Researcher: The target is the bacterial translesion error-prone DNA polymerase V autoproteolytic subunit.

Target sequence: MPRGGIRPGQGRKPGFGPYGEPTQVIRVPVSRVGEIKAYLQKPKRPFWPSEIEWLGAASLATPAALPLFEGSVPAGFPSPAEDYAEGTLDLNAYLVEHEAATFYVRVTGESMRDAGILSGDLIAVDRALEARHGDIVLAVLDGQLTVKELYQQPDAVRLLPHNPDYAPILIQPGQELQIWGVVKGVVRKLK

Starting minibinder sequence: MKITNPPKLKVERKGNKVLLYSEDDPEVPVLEFEIDEEGNVYSESDDVIIKFKSFEELVKLFQQ

Structure prediction before any mutation:
């Protein structure tokens, strides 16, 4: 039985995210919804490879102040002035303001590509920060985690992608938007 | 329209799944996680994957 080709998922159909594969919408009798959901709830991805050990809470237990040459600190970041006066930088201290409230998330999509957030990246998310208009946030909408720019004005709330292949998401009456934190930074290993 | 920042969530474990509920609607989970064979708790979408090393770590983050 031939299987249709895999297209890069846009995540626009119900049930797409929990299965990790292309899906399509079907209509089923209401009396059979529970039975169908139970059948489809088999694990689809039992584990990550060992090289990705932990993507959760951040830890600052091991300081690692390393030499900093010709670099500059982006404006608006808290910085340990002592580290910079000696020509060193500890990336954990640079990125993590609230250790108990900061966790890492792996990016798997393309919707923030033009903001420099690429598939495979780690993003540091701080849940102690209050999100403001223009922040990049980790959020839950319609049962799905997403990373987008928050547009928050008195007349409208939207989640904005940084990729022209994706449409802005307008938050409608009756929807619940949960902002789980503000994205503080992006880390990408090249090797 | 309802916006929470940060969320207060009710967390329920059912077998190999962890269900997160909004305090206003306890019948429909807002997000679910899976627990793998090693006890890691993870959720994946089209945009991201998040993974905690244990159920306890997830609870600490969201049931403050």
């Amino acid at each position: 039985m031939p299987r249709g080709g895999i297209r890069p998922g846009q995540g626009r159909k119900p049930g797409f995210g929990p299965y990790g594969e292309p899906t399509q919408v079907i209509r089923v009798p209401v009396s059979r919804v529970g039975e169908i959901k139970a059948y489809l709830q088999k694990p689809k991805r039992p584990f990550w490879p060992s090289e990705i050990e932990w993507l959760g809470a951040a830890s600052l237990a091991t300081p690692a102040a390393l030499p900093l040459f010709e670099g500059s600190v982006p404006a608006g970041f808290p910085s340990p002035a002592e580290d910079y006066a000696e020509g060193t930088l500890d990336l954990n201290a640079y990125l993590v303001e609230h250790e108990a409230a900061t966790f890492y998330v792996r990016v798997t999509g393309e919707s923030m590509r033009d903001a420099g957030i690429l598939s495979g990246d780690l993003i540091a998310v701080d849940r102690a920060l209050e999100a403001r208009h223009g922040d990049i946030v980790l959020a839950v909408l319609d049962g799905q985690l997403t990373v987008k720019e928050l547009y928050q004005q008195p007349d409208a709330v939207r989640l904005l992608p940084h990729n022209p292949d994706y449409a802005p998401i307008l938050i409608q009456p009756g929807q619940e938007l949960q902002i789980w934190g503000v994205v503080k930074g992006v880390v990408r290993k090249l090797k | 329209m309802k916006i929470t920042n940060p969320p207060k969530l009710k967390v329920e474990r059912k077998g190999n799944k962890v269900l997160l509920y909004s305090e206003d609607d306890p019948e429909v989970p807002v997000l679910e996680f899976e627990i793998d064979e090693e006890g890691n708790v993870y959720s994946e979408s089209d945009d991201v994957i998040i993974k905690f090393k244990s159920f306890e770590e997830l609870v600490k983050l969201f049931q403050q």

Every structure and binding effect discussed here is predicted by computation, not measured.

The first trial makes the binder mutations Tyr42→Leu, Lys53→Glu and Glu57→Asp. What happens?

Modeller: Predicted affinity decreases sharply, and the starting design remains the baseline. Originally, Tyr42 grazes the target's Arg45, loop residue Lys53 rests on its Trp54, and Glu57 has no lasting contact. The mutant has no reliably modelled position on the target, so contacts cannot identify the cause.

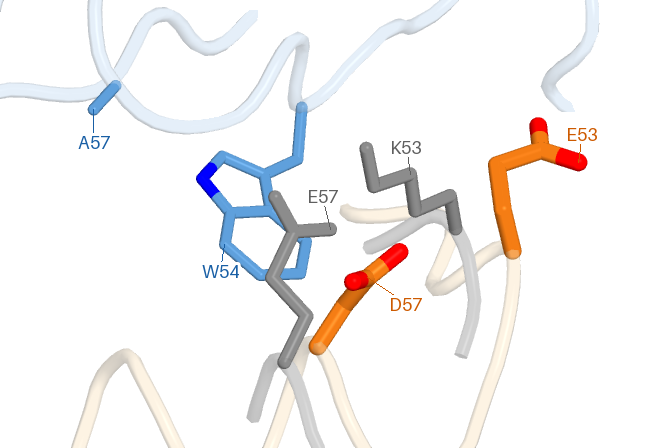
Lys53→Glu and Glu57→Asp near target Trp54 and Ala57, with old side chains in gray, new ones in orange and target residues in blue. Throughout, dashed lines are the polar contacts of just the one model drawn; the text counts only contacts that most of the models share.

Researcher: What about Ile49→Gln, in the binder's sixth strand?

Modeller: It is predicted to be harmless, with no gain, so the baseline stays. Glutamine gives up packing against the target's Arg106 but keeps the backbone hydrogen bond to it and still lies against target Trp48 and Thr108. Backbone pairing may matter more here than a hydrophobic side chain.

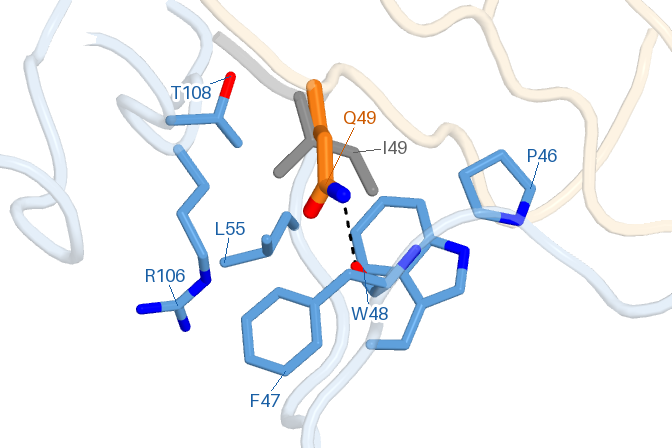
Ile49→Gln beside target Trp48, Arg106 and Thr108.

Researcher: And Ile3→Phe, Glu37→Gln and Phe62→Gln together?

Modeller: They score below the baseline. In the first strand, Phe3 trades the target's Val157 for its Leu150 and Gln152. In the helix, Gln62 only brushes target Trp180, where phenylalanine packs against it. Position 37 has no regular contact either way. Losing the aromatic packing may hurt, but its effect is not isolated.

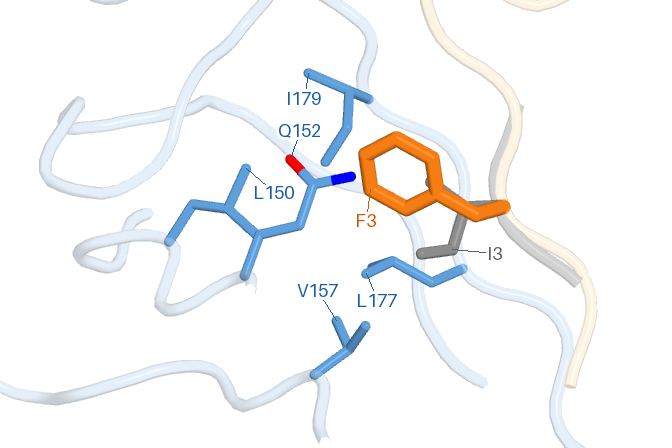
Ile3→Phe among target Leu150, Gln152, Val157, Leu177 and Ile179.

Researcher: How does the loop mutation Asp46→Arg fare?

Modeller: It is predicted to destabilize the complex. Arginine gains a salt bridge to the target's Glu35 and a backbone hydrogen bond to its Thr108, but loses aspartate's backbone bond to target Gly109. The binder's Asp47 also lets go of target Ser111. The new charge pair may come at the expense of the loop's fit.

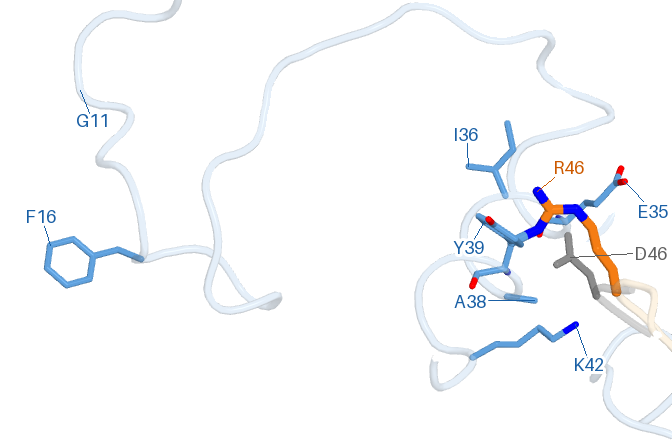
Arg46, replacing aspartate, near target Glu35, Tyr39 and Lys42.

Researcher: And Asp46→Glu?

Modeller: Predicted affinity is essentially unchanged, and the baseline stands. Glutamate also makes the backbone bond to target Thr108, while preserving the one to Gly109. Compared with arginine, this suggests that an acidic side chain better maintains the loop's placement.

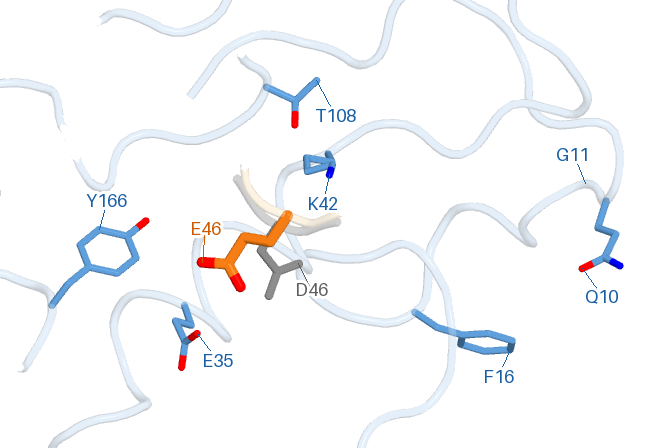
Asp46→Glu with target Glu35, Lys42 and Thr108.

Researcher: What follows from Ile3→Asn, Thr4→Ile and Pro7→Ala?

Modeller: The combination is predicted to be harmful. Polar Asn3 largely withdraws from the target's hydrophobic Val157, Leu177 and Ile179, and Ala7 loses proline's packing on target Gln178 and Trp180. Backbone bonds from binder position 4 to target Leu177 and from binder Lys2 to target Gln175 disappear too. The first strand seems to be peeling away.

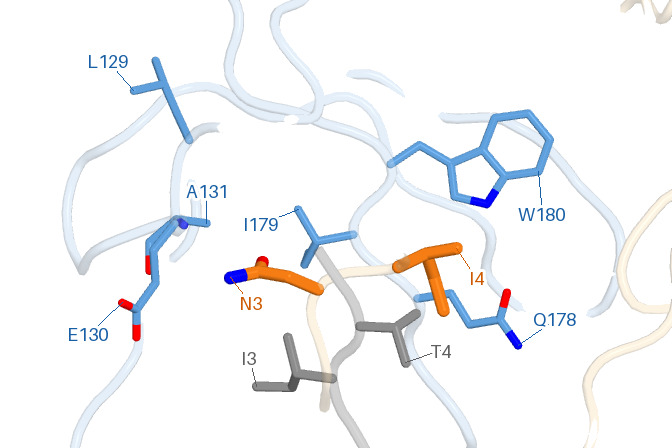
Thr4→Ile and Ile3→Asn near target Glu130, Gln178 and Ile179, with the old binder overlaid on the new pose.

Researcher: Next come Met1→Leu, Asn40→Asp and Phe52→Tyr.

Modeller: Predicted affinity decreases. Leu1 keeps methionine's contacts with the target's Val157 and Ile171, position 40 still has no stable partner, and position 52 remains peripheral. The binder's Ile50 loses its packing on target Phe103, which may contribute, but no single mutation can be blamed.

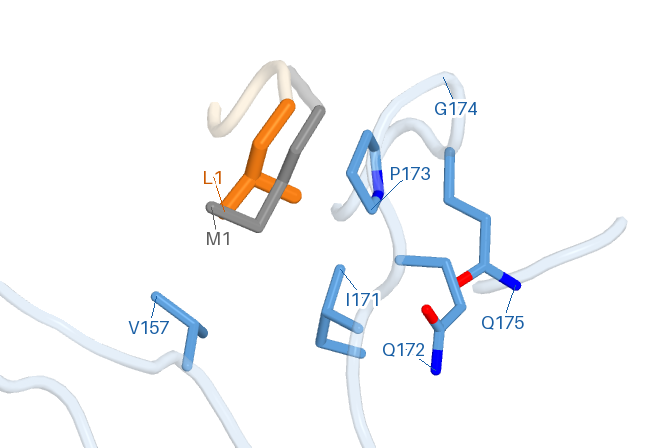
Met1→Leu beside target Val157 and Ile171.

Researcher: What do Asn5→Leu and Asn40→His do?

Modeller: The pair scores below the baseline. Leu5 retains contact with the target's Glu130 and Ile179 but loses its Ala131, while His40 finds no consistent partner. The binder's Lys2 stops packing on target Glu176, and binder Asp24 now lies near that same acid, so repulsion may play a part.

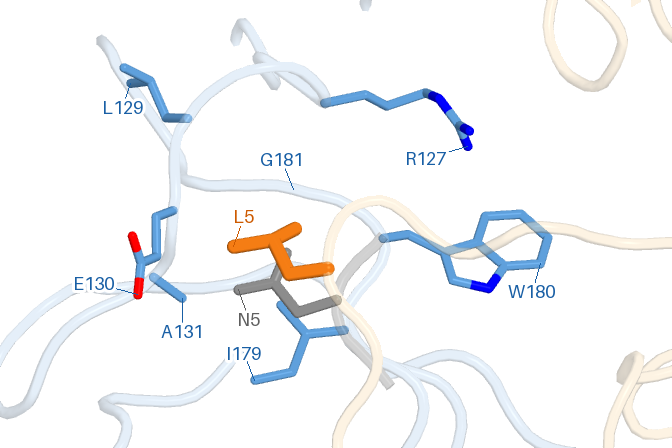
Asn5→Leu near target Glu130, Ala131 and Ile179.

Researcher: How about Leu9→Tyr, in the loop after the first strand?

Modeller: Predicted affinity increases, and this becomes the baseline. Leucine only packs on the target's Trp180, whereas tyrosine packs against and hydrogen-bonds to both Trp180 and Gln178. A ring with a polar tip appears to suit this partly aromatic, partly polar surface. The gain comes despite binder Asp24 again approaching target Glu176.

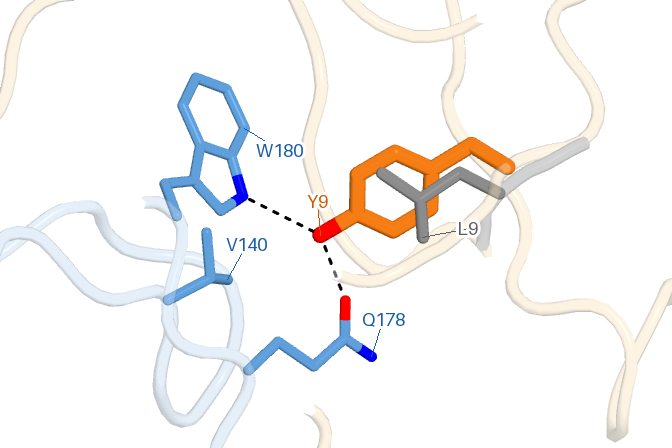
Leu9→Tyr with target Val140, Gln178 and Trp180.

Researcher: On that baseline, what about Met1→Phe and Leu20→Ile?

Modeller: Together they are predicted to destabilize the complex. Phe1 extends its contacts to the target's Ala156 and Gln172, but Ile20, in the third strand, scarcely reaches target Trp180, which leucine packs against. The binder's Pro7 loses Trp180 as well. Thinner coverage of that tryptophan may outweigh the added contact at the terminus.

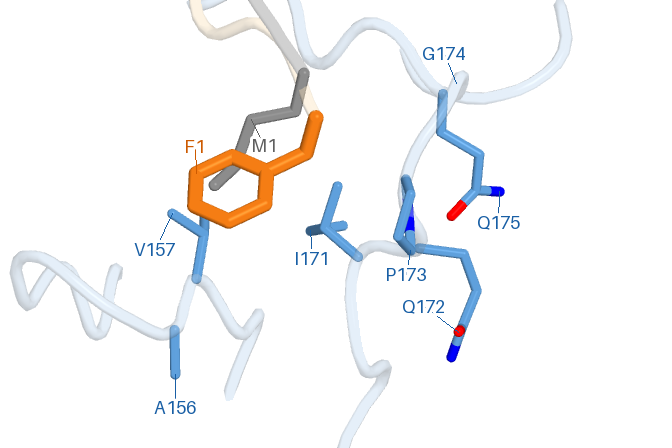
Met1→Phe near target Ala156, Val157, Ile171 and Gln172, with the old binder superimposed on the new pose.

Researcher: And Pro6→Asn with Ser43→Arg?

Modeller: These are predicted to be helpful, and both join the baseline. Both original residues make only glancing contact. Asn6 packs on the target's Arg127 and forms a backbone hydrogen bond with its Ile179, plausibly because it has the amide hydrogen that proline lacks. Arg43, in the fifth strand, hydrogen-bonds to the backbone of target Gly143. Either mutation could account for the gain.

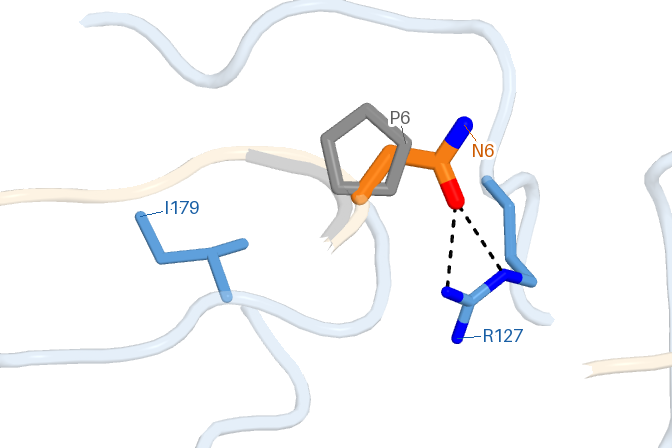
Pro6→Asn beside target Arg127 and Ile179, with the old binder laid over the new pose.

Researcher: What happens with Thr4→Ile and Tyr42→Trp?

Modeller: They score level with the baseline and are not kept. Ile4 replaces a hydrogen bond to the target's Glu176 with packing, and this time retains the backbone bonds to its Leu177 and Ile179. Trp42 spreads from target Pro46 onto Arg45 and Trp48 without a net gain. Isoleucine at position 4 therefore seems an unlikely sole cause of the earlier loss.

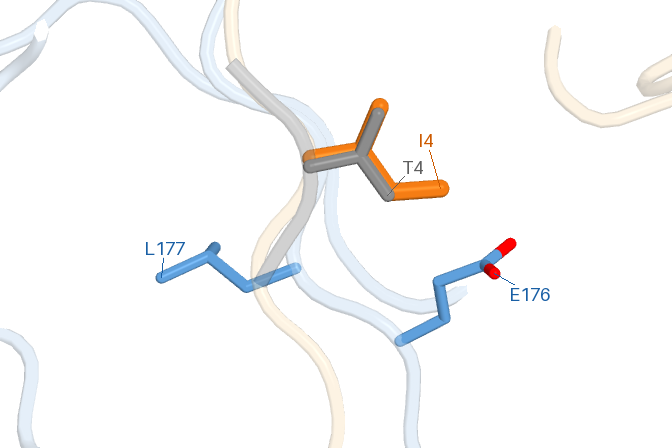
Thr4→Ile next to target Glu176 and Leu177.

Researcher: What about Leu31→Met, Asp47→Pro and Ile49→Thr?

Modeller: Predicted affinity decreases steeply. Loop residue Asp47 hydrogen-bonds to the target's Ser111, Thr146 and Val147 backbone, and forms a salt bridge with its Lys148. Proline, with no carboxylate, loses all of these. Thr49 keeps its backbone bond to target Arg106 but stops packing on Arg106 and Thr108, while Met31 adds contact with target Val140 and Leu145. Losing the aspartate is the likeliest cause, though it is not tested alone.

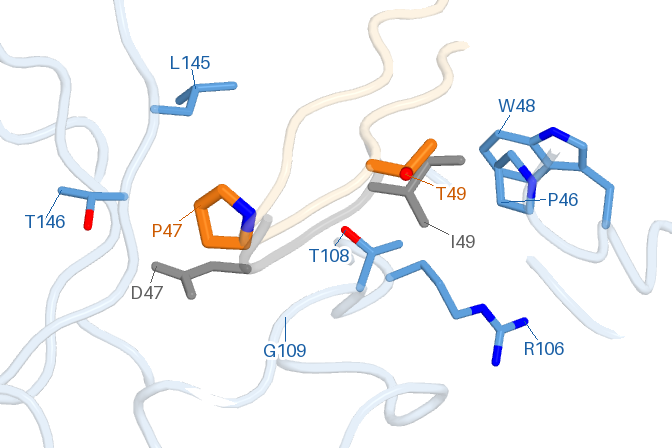
Asp47→Pro and Ile49→Thr near target Arg106, Thr108, Gly109 and Thr146.

Researcher: And Phe33→Leu with Val48→Ile?

Modeller: The pair is predicted to be harmless but no better, leaving the baseline as it is. Leu33 loses phenylalanine's contact with the target's Trp180, so that particular contact seems dispensable. Ile48 fits against the same hydrophobic target residues as valine: Val105, Leu138, Leu145 and Val147.

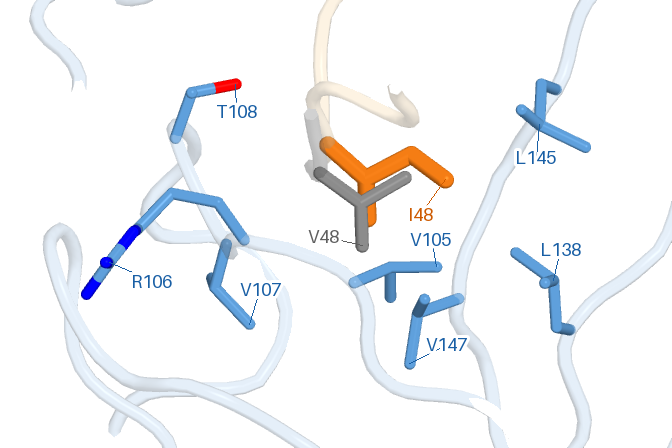
Val48→Ile among target Val105, Leu138, Leu145 and Val147.

Researcher: How do Leu31→Ile, Asn40→Tyr and Lys51→Met fare?

Modeller: They are predicted to stabilize the complex, and all three enter the baseline. In the fourth strand, Ile31 adds the target's Val140 to its contact with Trp180. In the sixth, Met51 reaches beyond target Trp48 to Ile52 and Leu55, a greasy patch that plausibly prefers methionine to charged lysine. Tyr40 gains only a fleeting contact with target Glu53. Their separate contributions are unknown.

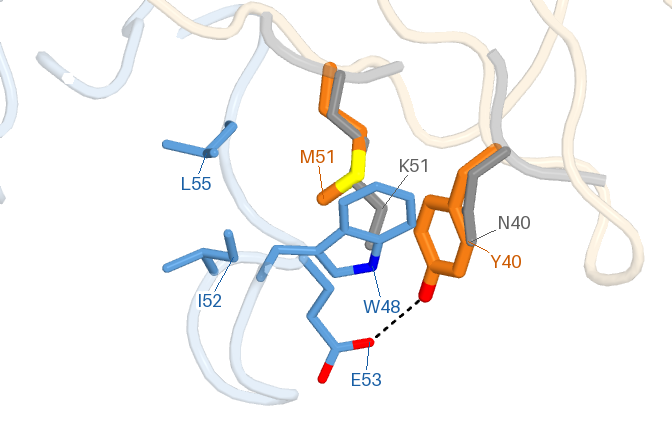
Lys51→Met and Asn40→Tyr near target Trp48, Ile52, Glu53 and Leu55.

Researcher: What of Ile3→Leu, Glu44→Ala and Phe62→Tyr?

Modeller: They score far below the baseline. Leu3 shifts from the target's Gln152 and Val157 toward its Leu150 and Leu177. Ala44 loses glutamate's packing on target Pro46, and Tyr62 keeps target Trp180 but loses Arg127. The binder's Pro7 also loses its backbone bond to Arg127. These scattered changes do not clearly explain so large a drop.

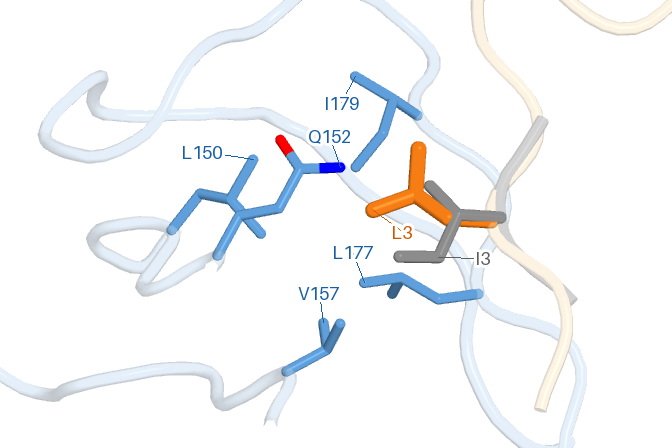
Ile3→Leu with target Leu150, Gln152, Val157, Leu177 and Ile179.

Researcher: Which design is best overall?

Modeller: The one carrying Pro6→Asn, Leu9→Tyr, Leu31→Ile, Asn40→Tyr, Ser43→Arg and Lys51→Met. It scores far above the start, with a confidently predicted interface.

Final sequence: MKITNNPKYKVERKGNKVLLYSEDDPEVPVIEFEIDEEGYVYRESDDVIIMFKSFEELVKLFQQ

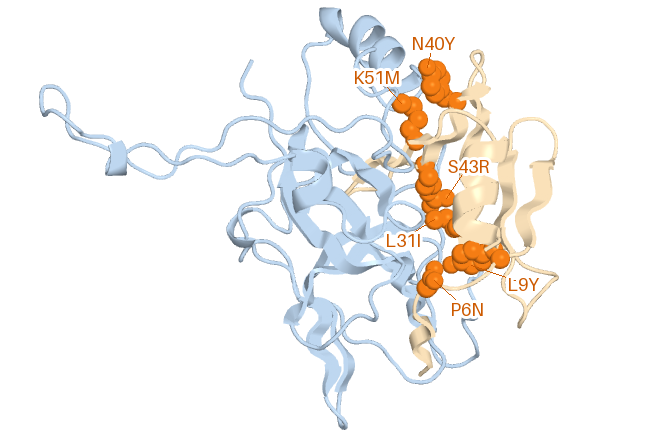
The whole final complex, with the target in pale blue, the binder in pale orange and side chains differing from the start as orange spheres.

Researcher: So what does this target want from a binder?

Modeller: The predictions favor backbone pairing in two places: binder positions 2 to 6 along target Gln175 to Ile179, and positions 47 to 49 along target Arg106 to Gly109. They favor Asp47 facing target Lys148, and hydrophobic side chains at binder positions 3, 31, 48, 50 and 51. Around target Trp180, they favor packing from binder Pro7, Leu20 and Phe62, plus a hydrogen-bonding aromatic at position 9, the only gain traced to a single mutation.

They disfavor arginine at binder position 46. Proline at 47 and replacements for Ile3 or Phe62 also look best avoided, though these appear only in combinations.